Nanobody design against a bacterial FHA domain-containing protein

Target, an FHA domain-containing protein from Bacteria: MPRAFHQIRLELAREPGHPQGNSKAGYLITAPLDTERRIDSELWKDHRDNCRVVRFRENDRDVGHLVHGPGGTWSFHYDVSGDNKDESGIKLQNEKFVTGEYVSIREGDLLHAYRVTSVEHV

Starting nanobody, numbered sequentially along the chain: QVQLVESGGGLVQAGGSLRLSCAASRSDVRLFFMGWYRQAPGKQRELVADINDRGGTTYADSVKGRFTIARDNAKNTAYLQMNSLKPEDTAVYYCNAIDTYPYIRQLWGQGTQVTVSS

Here is the predicted structure of the unmutated complex.
Amino acid sequence: MPRAFHQIRLELAREPGHPQGNSKAGYLITAPLDTERRIDSELWKDHRDNCRVVRFRENDRDVGHLVHGPGGTWSFHYDVSGDNKDESGIKLQNEKFVTGEYVSIREGDLLHAYRVTSVEHV
Amino acid sequence: QVQLVESGGGLVQAGGSLRLSCAASRSDVRLFFMGWYRQAPGKQRELVADINDRGGTTYADSVKGRFTIARDNAKNTAYLQMNSLKPEDTAVYYCNAIDTYPYIRQLWGQGTQVTVSS
């Protein structure tokens, strides 16, 4: 595992319906980070099978992987896809992952803020 | 290869208790979630209970107050105490874990039959 690989924990921040945030809704991301704490697309390209995501909700868990998109974006694709496509409709921009800061994740047509609760070396 | 080793299922009368156990076969894991899903004939698999790496628990509404999940992180083992069992709890129970070391992967046990007779 390259030393750049980190595990990033994200928890849903405050929003309408969740004024305190929601620690039971979030993502765990394993990916290489560059010196600016953004996902390193070159290391991702060399280590695609290891760049993985857990999406967790109160009653549901999904596991998938990261796919690099246009403009430095990232998409979450499900590993278990027996139905249609493995695309989830979940996308993030070229976000910076620093503990205590926030990132935005597009989930379908809506943009949700997530707090970075930890960033740890793997 | 990492395997989830399950034990504790079987046949029990309504009102009785069972305790399920699930242990990782290796110690070089980091288990983010451990828990159980169940699947009865003709139904979709549903989450029964899980417990995260910080001790946070989630229960299906149908089992709240009757089932308790716990984990022993030193042994990479989870336990599901199932009390006041009902015929509706009859299902195959699958241990599930999400391992994050060195990479994220989902692990499934082979399943354990729980049968609750009236």

All structures here are computed, and each effect reflects a prediction model's score for the interface, not a measurement.

Step 1. Thr100Arg, in CDR3, is predicted to diminish binding. The threonine packs against target Leu28, and its backbone hydrogen-bonds to target Gln7. The variant cannot be placed confidently on the target, so its contacts are unknown. A long, charged side chain may fit poorly where a compact one meets these strand residues.

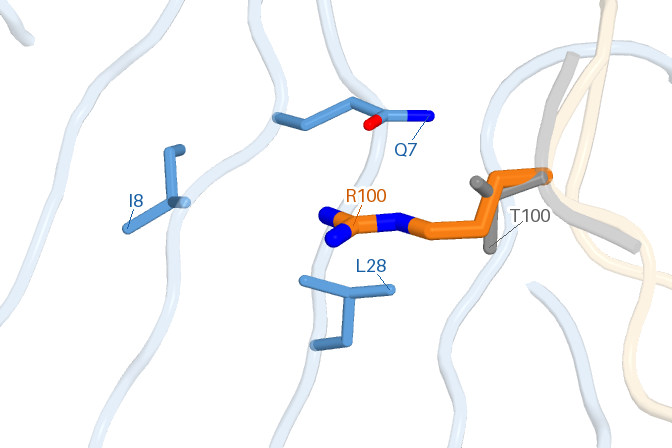
Thr100Arg overlaid on the baseline pose near target Gln7, Ile8 and Leu28, with the old side chain gray, the new one orange and target residues blue. Throughout, dashed lines are the polar contacts of just the one model drawn; only those that persist from model to model count as bonds in the text.

Step 2. Pro102Met is inferior to the baseline by the score. This CDR3 proline only grazes target Met1 and Val122, and the variant has no reliable pose. With so little contact to lose, the cost may lie in giving up proline's restraint on the loop backbone.

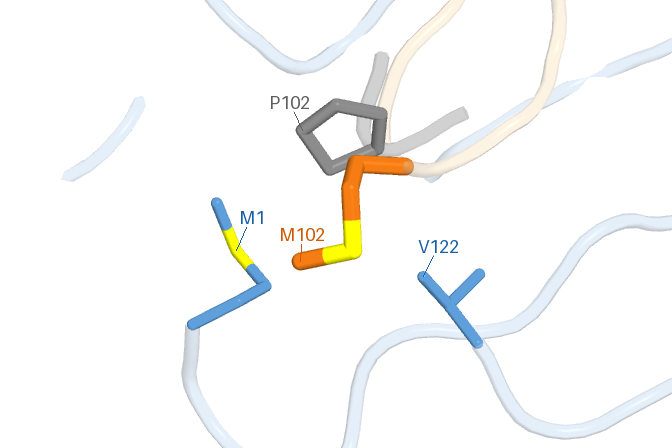
Pro102Met beside target Met1 and Val122.

Step 3. Arg30Tyr/Thr100Tyr is predicted to diminish binding. In the baseline, Arg30 of CDR1 and the backbone of Thr100 both hydrogen-bond to target Gln7. Two aromatic rings might crowd that spot, but the variant's placement is uncertain and the loss cannot be assigned to either mutation.

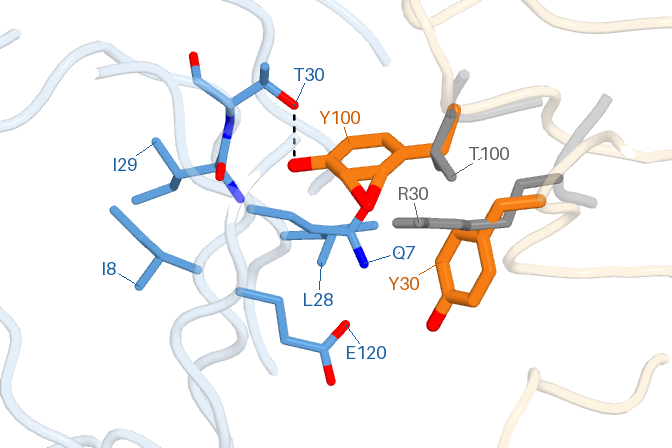
Arg30Tyr/Thr100Tyr with target Gln7, Ile8, Leu28, Ile29, Thr30 and Glu120.

Step 4. With Tyr103His in CDR3, the design is inferior by the score. The tyrosine rests against target Met1 and Asn50 and hydrogen-bonds to the latter, a helix residue. No dependable pose emerges for the variant. Histidine's short, rigid side chain may be unable to reach the same partners.

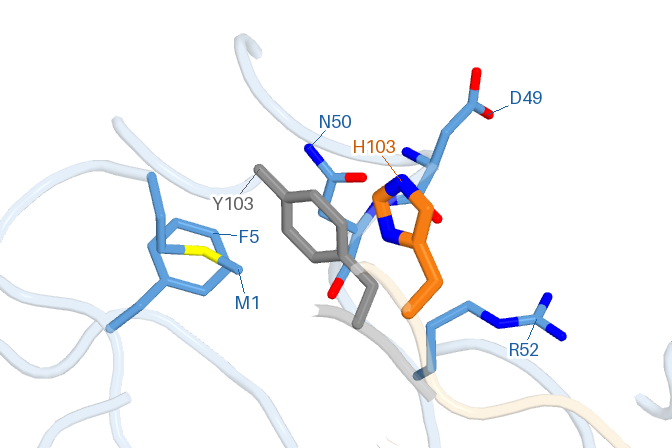
Tyr103His overlaid on the baseline pose, with target Met1, Phe5, Asp49, Asn50 and Arg52.

Step 5. Pro102Asp is predicted to diminish binding. It puts a charge where proline lightly brushes target Met1 and Val122, and the model cannot settle on a complex. Since both a hydrophobic and an acidic replacement fall short, proline probably matters for the shape of CDR3.

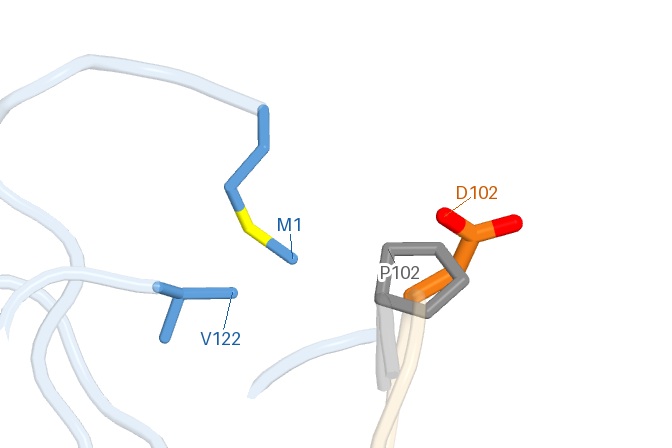
Pro102Asp overlaid on the baseline pose, near target Met1 and Val122.

Step 6. The CDR2 mutation Asp53Tyr is inferior by the score. Aspartate forms a salt bridge with Arg9 on a target strand, which neutral tyrosine cannot reproduce. Losing that charge pair is the likely cause, although the variant's pose is too uncertain to confirm it.

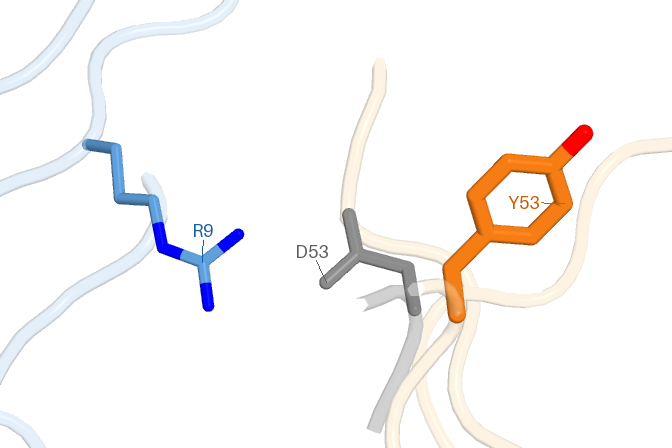
Asp53Tyr overlaid on the baseline pose, next to target Arg9.

Step 7. Thr100Val is predicted to diminish binding. Valine is about threonine's size and could in principle keep both the packing on target Leu28 and the backbone bond to target Gln7, yet it yields no trustworthy pose. Bulk therefore cannot explain every loss here, and the threonine hydroxyl itself may be useful.

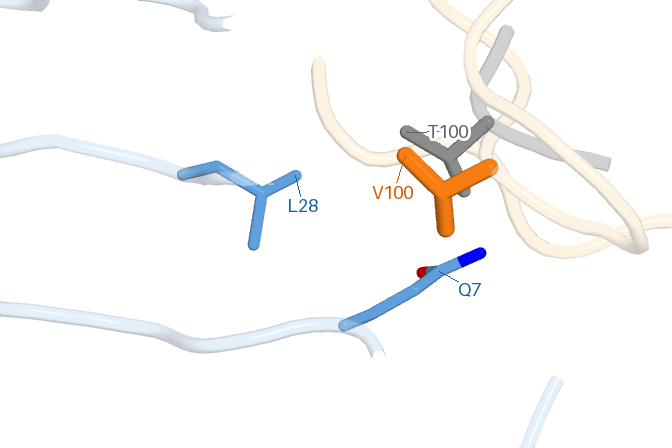
Thr100Val with target Gln7 and Leu28.

Step 8. Tyr101Trp, in CDR3, is predicted to boost binding and becomes the baseline. Both rings pack on Val122, the last residue of the target chain, while binder Arg30 loses its hydrogen bond to target Gln7. A more hydrophobic ring may suit the valine, but the contacts alone do not explain the gain.

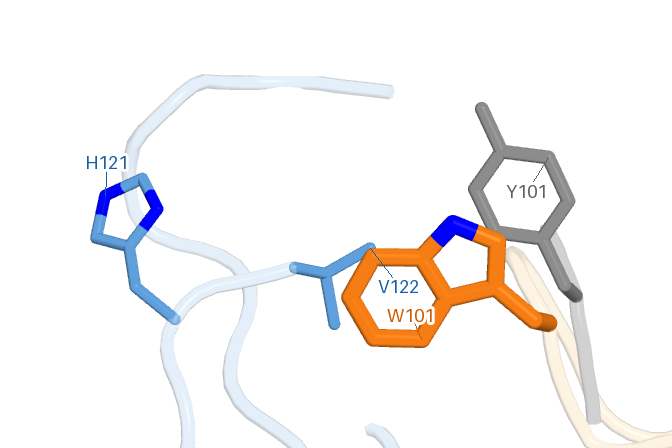
Tyr101Trp beside target His121 and Val122.

Step 9. Tyr103Trp is superior by the score and is carried forward alongside Trp101. In the baseline from step 8, Tyr103 packs only on target Met1. Tryptophan keeps that contact and also lies against target Asn50, so its broader ring plausibly helps by spanning the two.

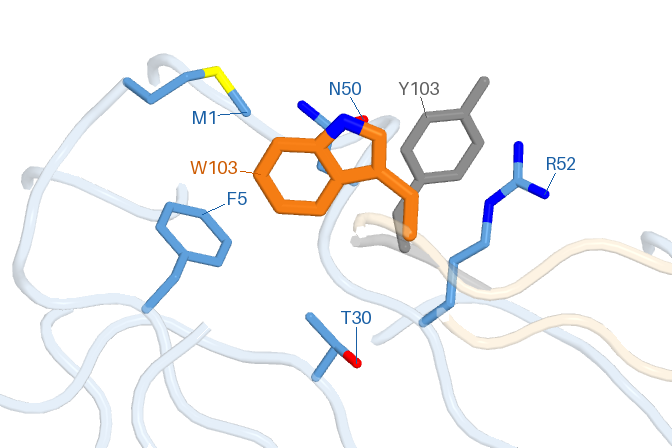
Tyr103Trp among target Met1, Phe5, Thr30, Asn50 and Arg52.

Step 10. Thr57Ser/Ile104Val is predicted to diminish binding sharply. Thr57 in CDR2 makes only glancing contact with target Lys24. Ile104 in CDR3 packs on target Leu28, Arg52, Val53 and Val54, and its backbone hydrogen-bonds to Arg52. The variant has no credible placement. Shortening the well-packed isoleucine is the more likely cause, but neither mutation is tested alone.

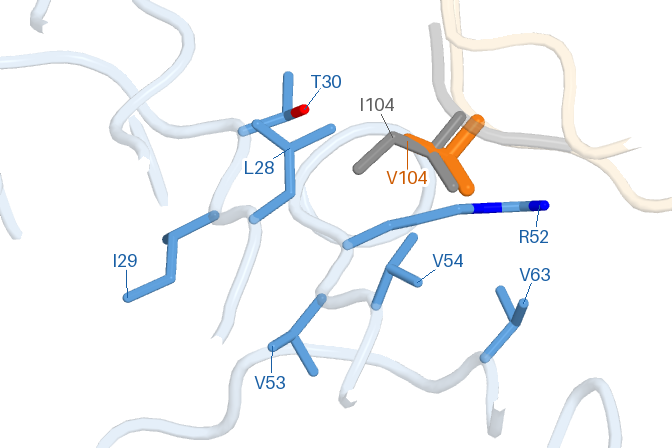
Ile104Val with target Leu28, Ile29, Thr30, Arg52, Val53, Val54 and Val63.

Step 11. Phe32Ile, in CDR1, is inferior to the baseline by the score. Phenylalanine covers target Arg9, Leu28, Val54 and Phe56, whereas isoleucine keeps only Leu28. Binder Trp101 gains packing on target Gln7, evidently without making up the difference. This stretch of strands seems to need the reach of a flat, nonpolar ring.

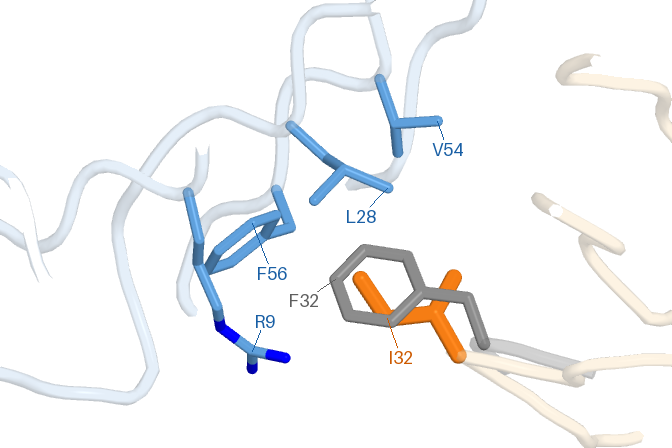
Phe32Ile against target Arg9, Leu28, Val54 and Phe56.

Step 12. Thr57Asn/Ile98Val is far inferior by the score. Thr57 scarcely meets target Lys24, while Ile98 in CDR3 packs against target Val54 and Arg61. The model gives no firm pose for the pair. Valine could leave a gap in that packing, though the asparagine may contribute to the loss too.

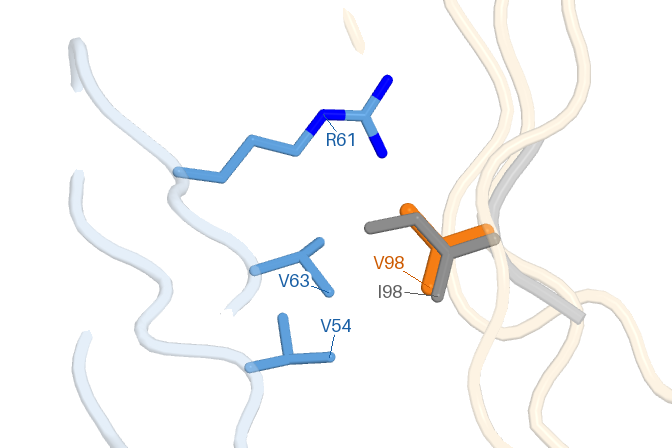
Ile98Val near target Val54, Arg61 and Val63.

Step 13. Phe32Tyr/Phe33Tyr is predicted to diminish binding greatly. Both CDR1 rings pack on target Phe56, with Phe32 also covering target Arg9, Leu28 and Val54, and Phe33 touching target Arg61. The variant's position is unresolved. Burying a hydroxyl without a partner is costly and may be the problem at either site or both.

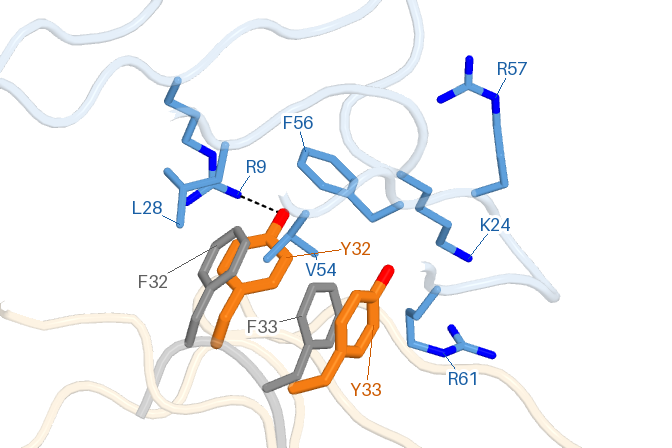
Phe32Tyr/Phe33Tyr with target Arg9, Lys24, Leu28, Val54, Phe56, Arg57 and Arg61.

Step 14. Ile98Tyr is inferior by a wide margin in the score. A large ring with a polar tip replaces the branched side chain that lies on target Val54 and Arg61, and no convincing complex results. Together with step 12, this suggests a space closely matched to isoleucine, although only tyrosine is tested alone.

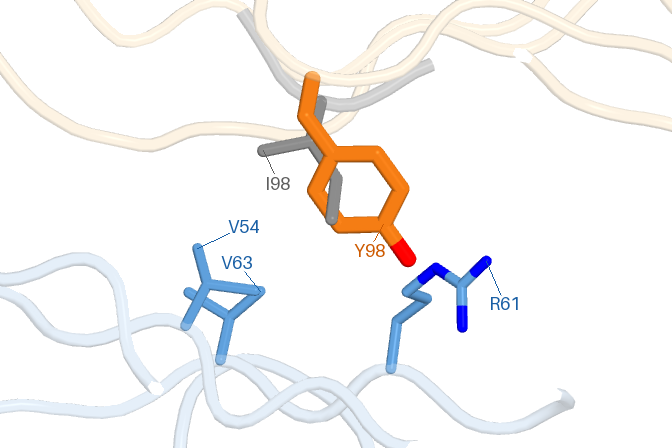
Ile98Tyr near target Val54, Arg61 and Val63.

Step 15. Gly56Ile, in CDR2, is predicted to boost binding and joins the baseline. Glycine makes no lasting contact, whereas isoleucine packs on Lys24 in a target loop, presumably along the lysine's hydrocarbon stem. The backbone of binder Thr57 now hydrogen-bonds to that lysine, and framework Leu47 packs on target Asn59. Binder Thr58 trades its packing on Asn59 and its bond to the target Glu58 backbone for a hydrogen bond to target Arg61. The gain may come from both the added surface and this resettling.

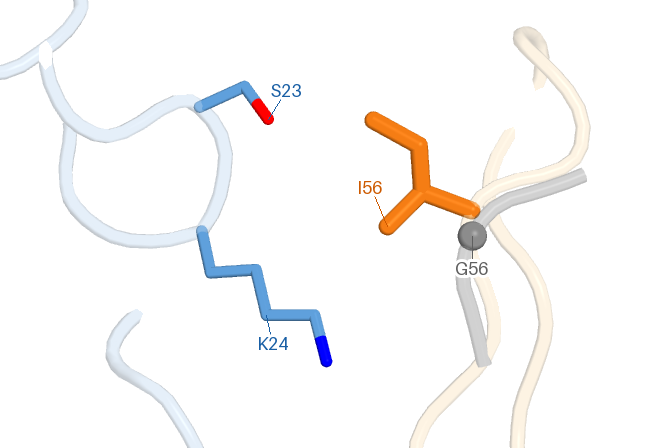
Gly56Ile beside target Ser23 and Lys24.

Step 16. Trp101Phe/Trp103Gln is superior by the score, and both mutations are kept. Phe101 packs on target Val122 as tryptophan does. Gln103 gives up packing on target Met1 and Asn50, and instead hydrogen-bonds to target Asn50 and Arg52 while lying against the arginine. Binder Arg30 loses a salt bridge to target Glu120. A flexible amide suits these polar partners, but the two mutations' contributions cannot be separated.

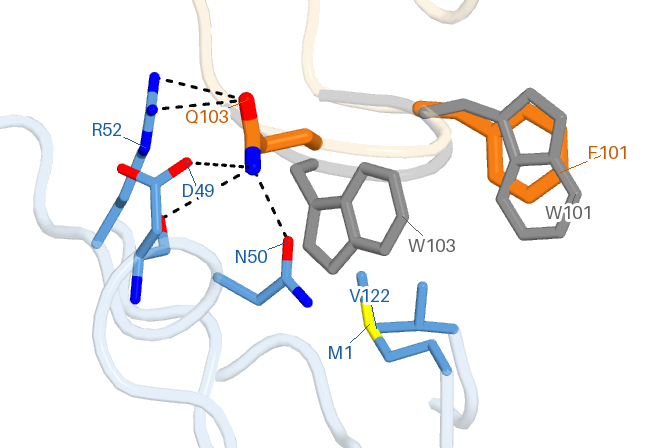
Trp101Phe/Trp103Gln with target Met1, Asp49, Asn50, Arg52 and Val122.

Step 17. Phe32Ile/Gln106Ala is predicted to diminish binding severely. It removes the ring that spans target Arg9, Leu28, Val54 and Phe56, along with a CDR3 glutamine that packs on target Val63 and Ser81 and hydrogen-bonds to the serine. The variant cannot be positioned with confidence. The drop exceeds that of Phe32Ile alone in step 11, hinting that Gln106 matters, though the baselines differ.

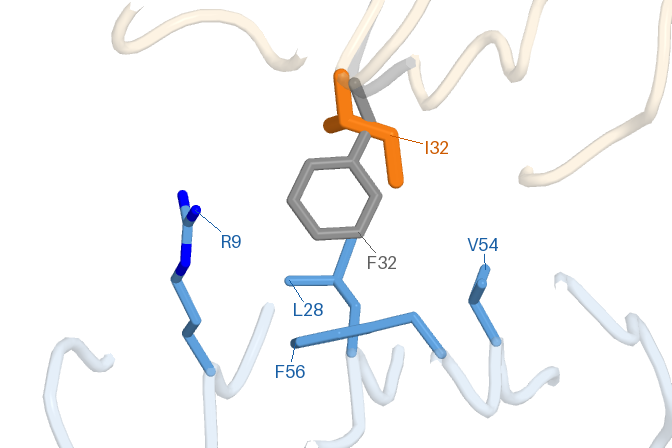
Phe32Ile overlaid on the baseline pose, with target Arg9, Leu28, Val54 and Phe56.

The best design is the baseline from step 16, which differs from the start by Gly56Ile/Tyr101Phe/Tyr103Gln. It is far superior to the starting nanobody by the score, and its interface is predicted with confidence.

Final nanobody: QVQLVESGGGLVQAGGSLRLSCAASRSDVRLFFMGWYRQAPGKQRELVADINDRGITTYADSVKGRFTIARDNAKNTAYLQMNSLKPEDTAVYYCNAIDTFPQIRQLWGQGTQVTVSS

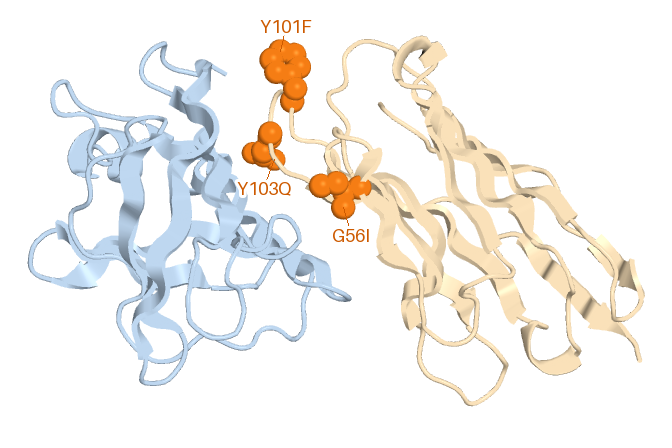
The whole final complex, with the target pale blue, the binder pale orange and side chains that differ from the start as orange spheres.

The predictions favor a closely fitted hydrophobic center over the target's strands, around Leu28, Val54, Phe56 and Val63. The binder supplies it with phenylalanines at 32 and 33 and isoleucines at 98 and 104. Every variant that shrinks these residues or adds a hydroxyl is inferior, although most carry paired mutations.

Around that center, the modelled interface pairs the target's charges: binder Asp53 with target Arg9, binder Asp50 with target Arg61, and binder Arg54 with target Glu11. Of these, only Asp53 is tested. Binder Arg30 and Thr100 hydrogen-bond to target Gln7, and binder Gln106 to target Ser81.

The predicted gains come at the edges. They favor a hydrophobic side chain at binder position 56 against target Lys24, and a nonpolar aromatic ring at 101 against target Val122. Position 103 does well with a side chain that reaches target Asn50, either tryptophan by packing or, alongside Phe101, glutamine by hydrogen bonding. The predictions argue against histidine at 103, against replacing Asp53, Thr100 or Pro102, and against even conservative changes to the hydrophobic center.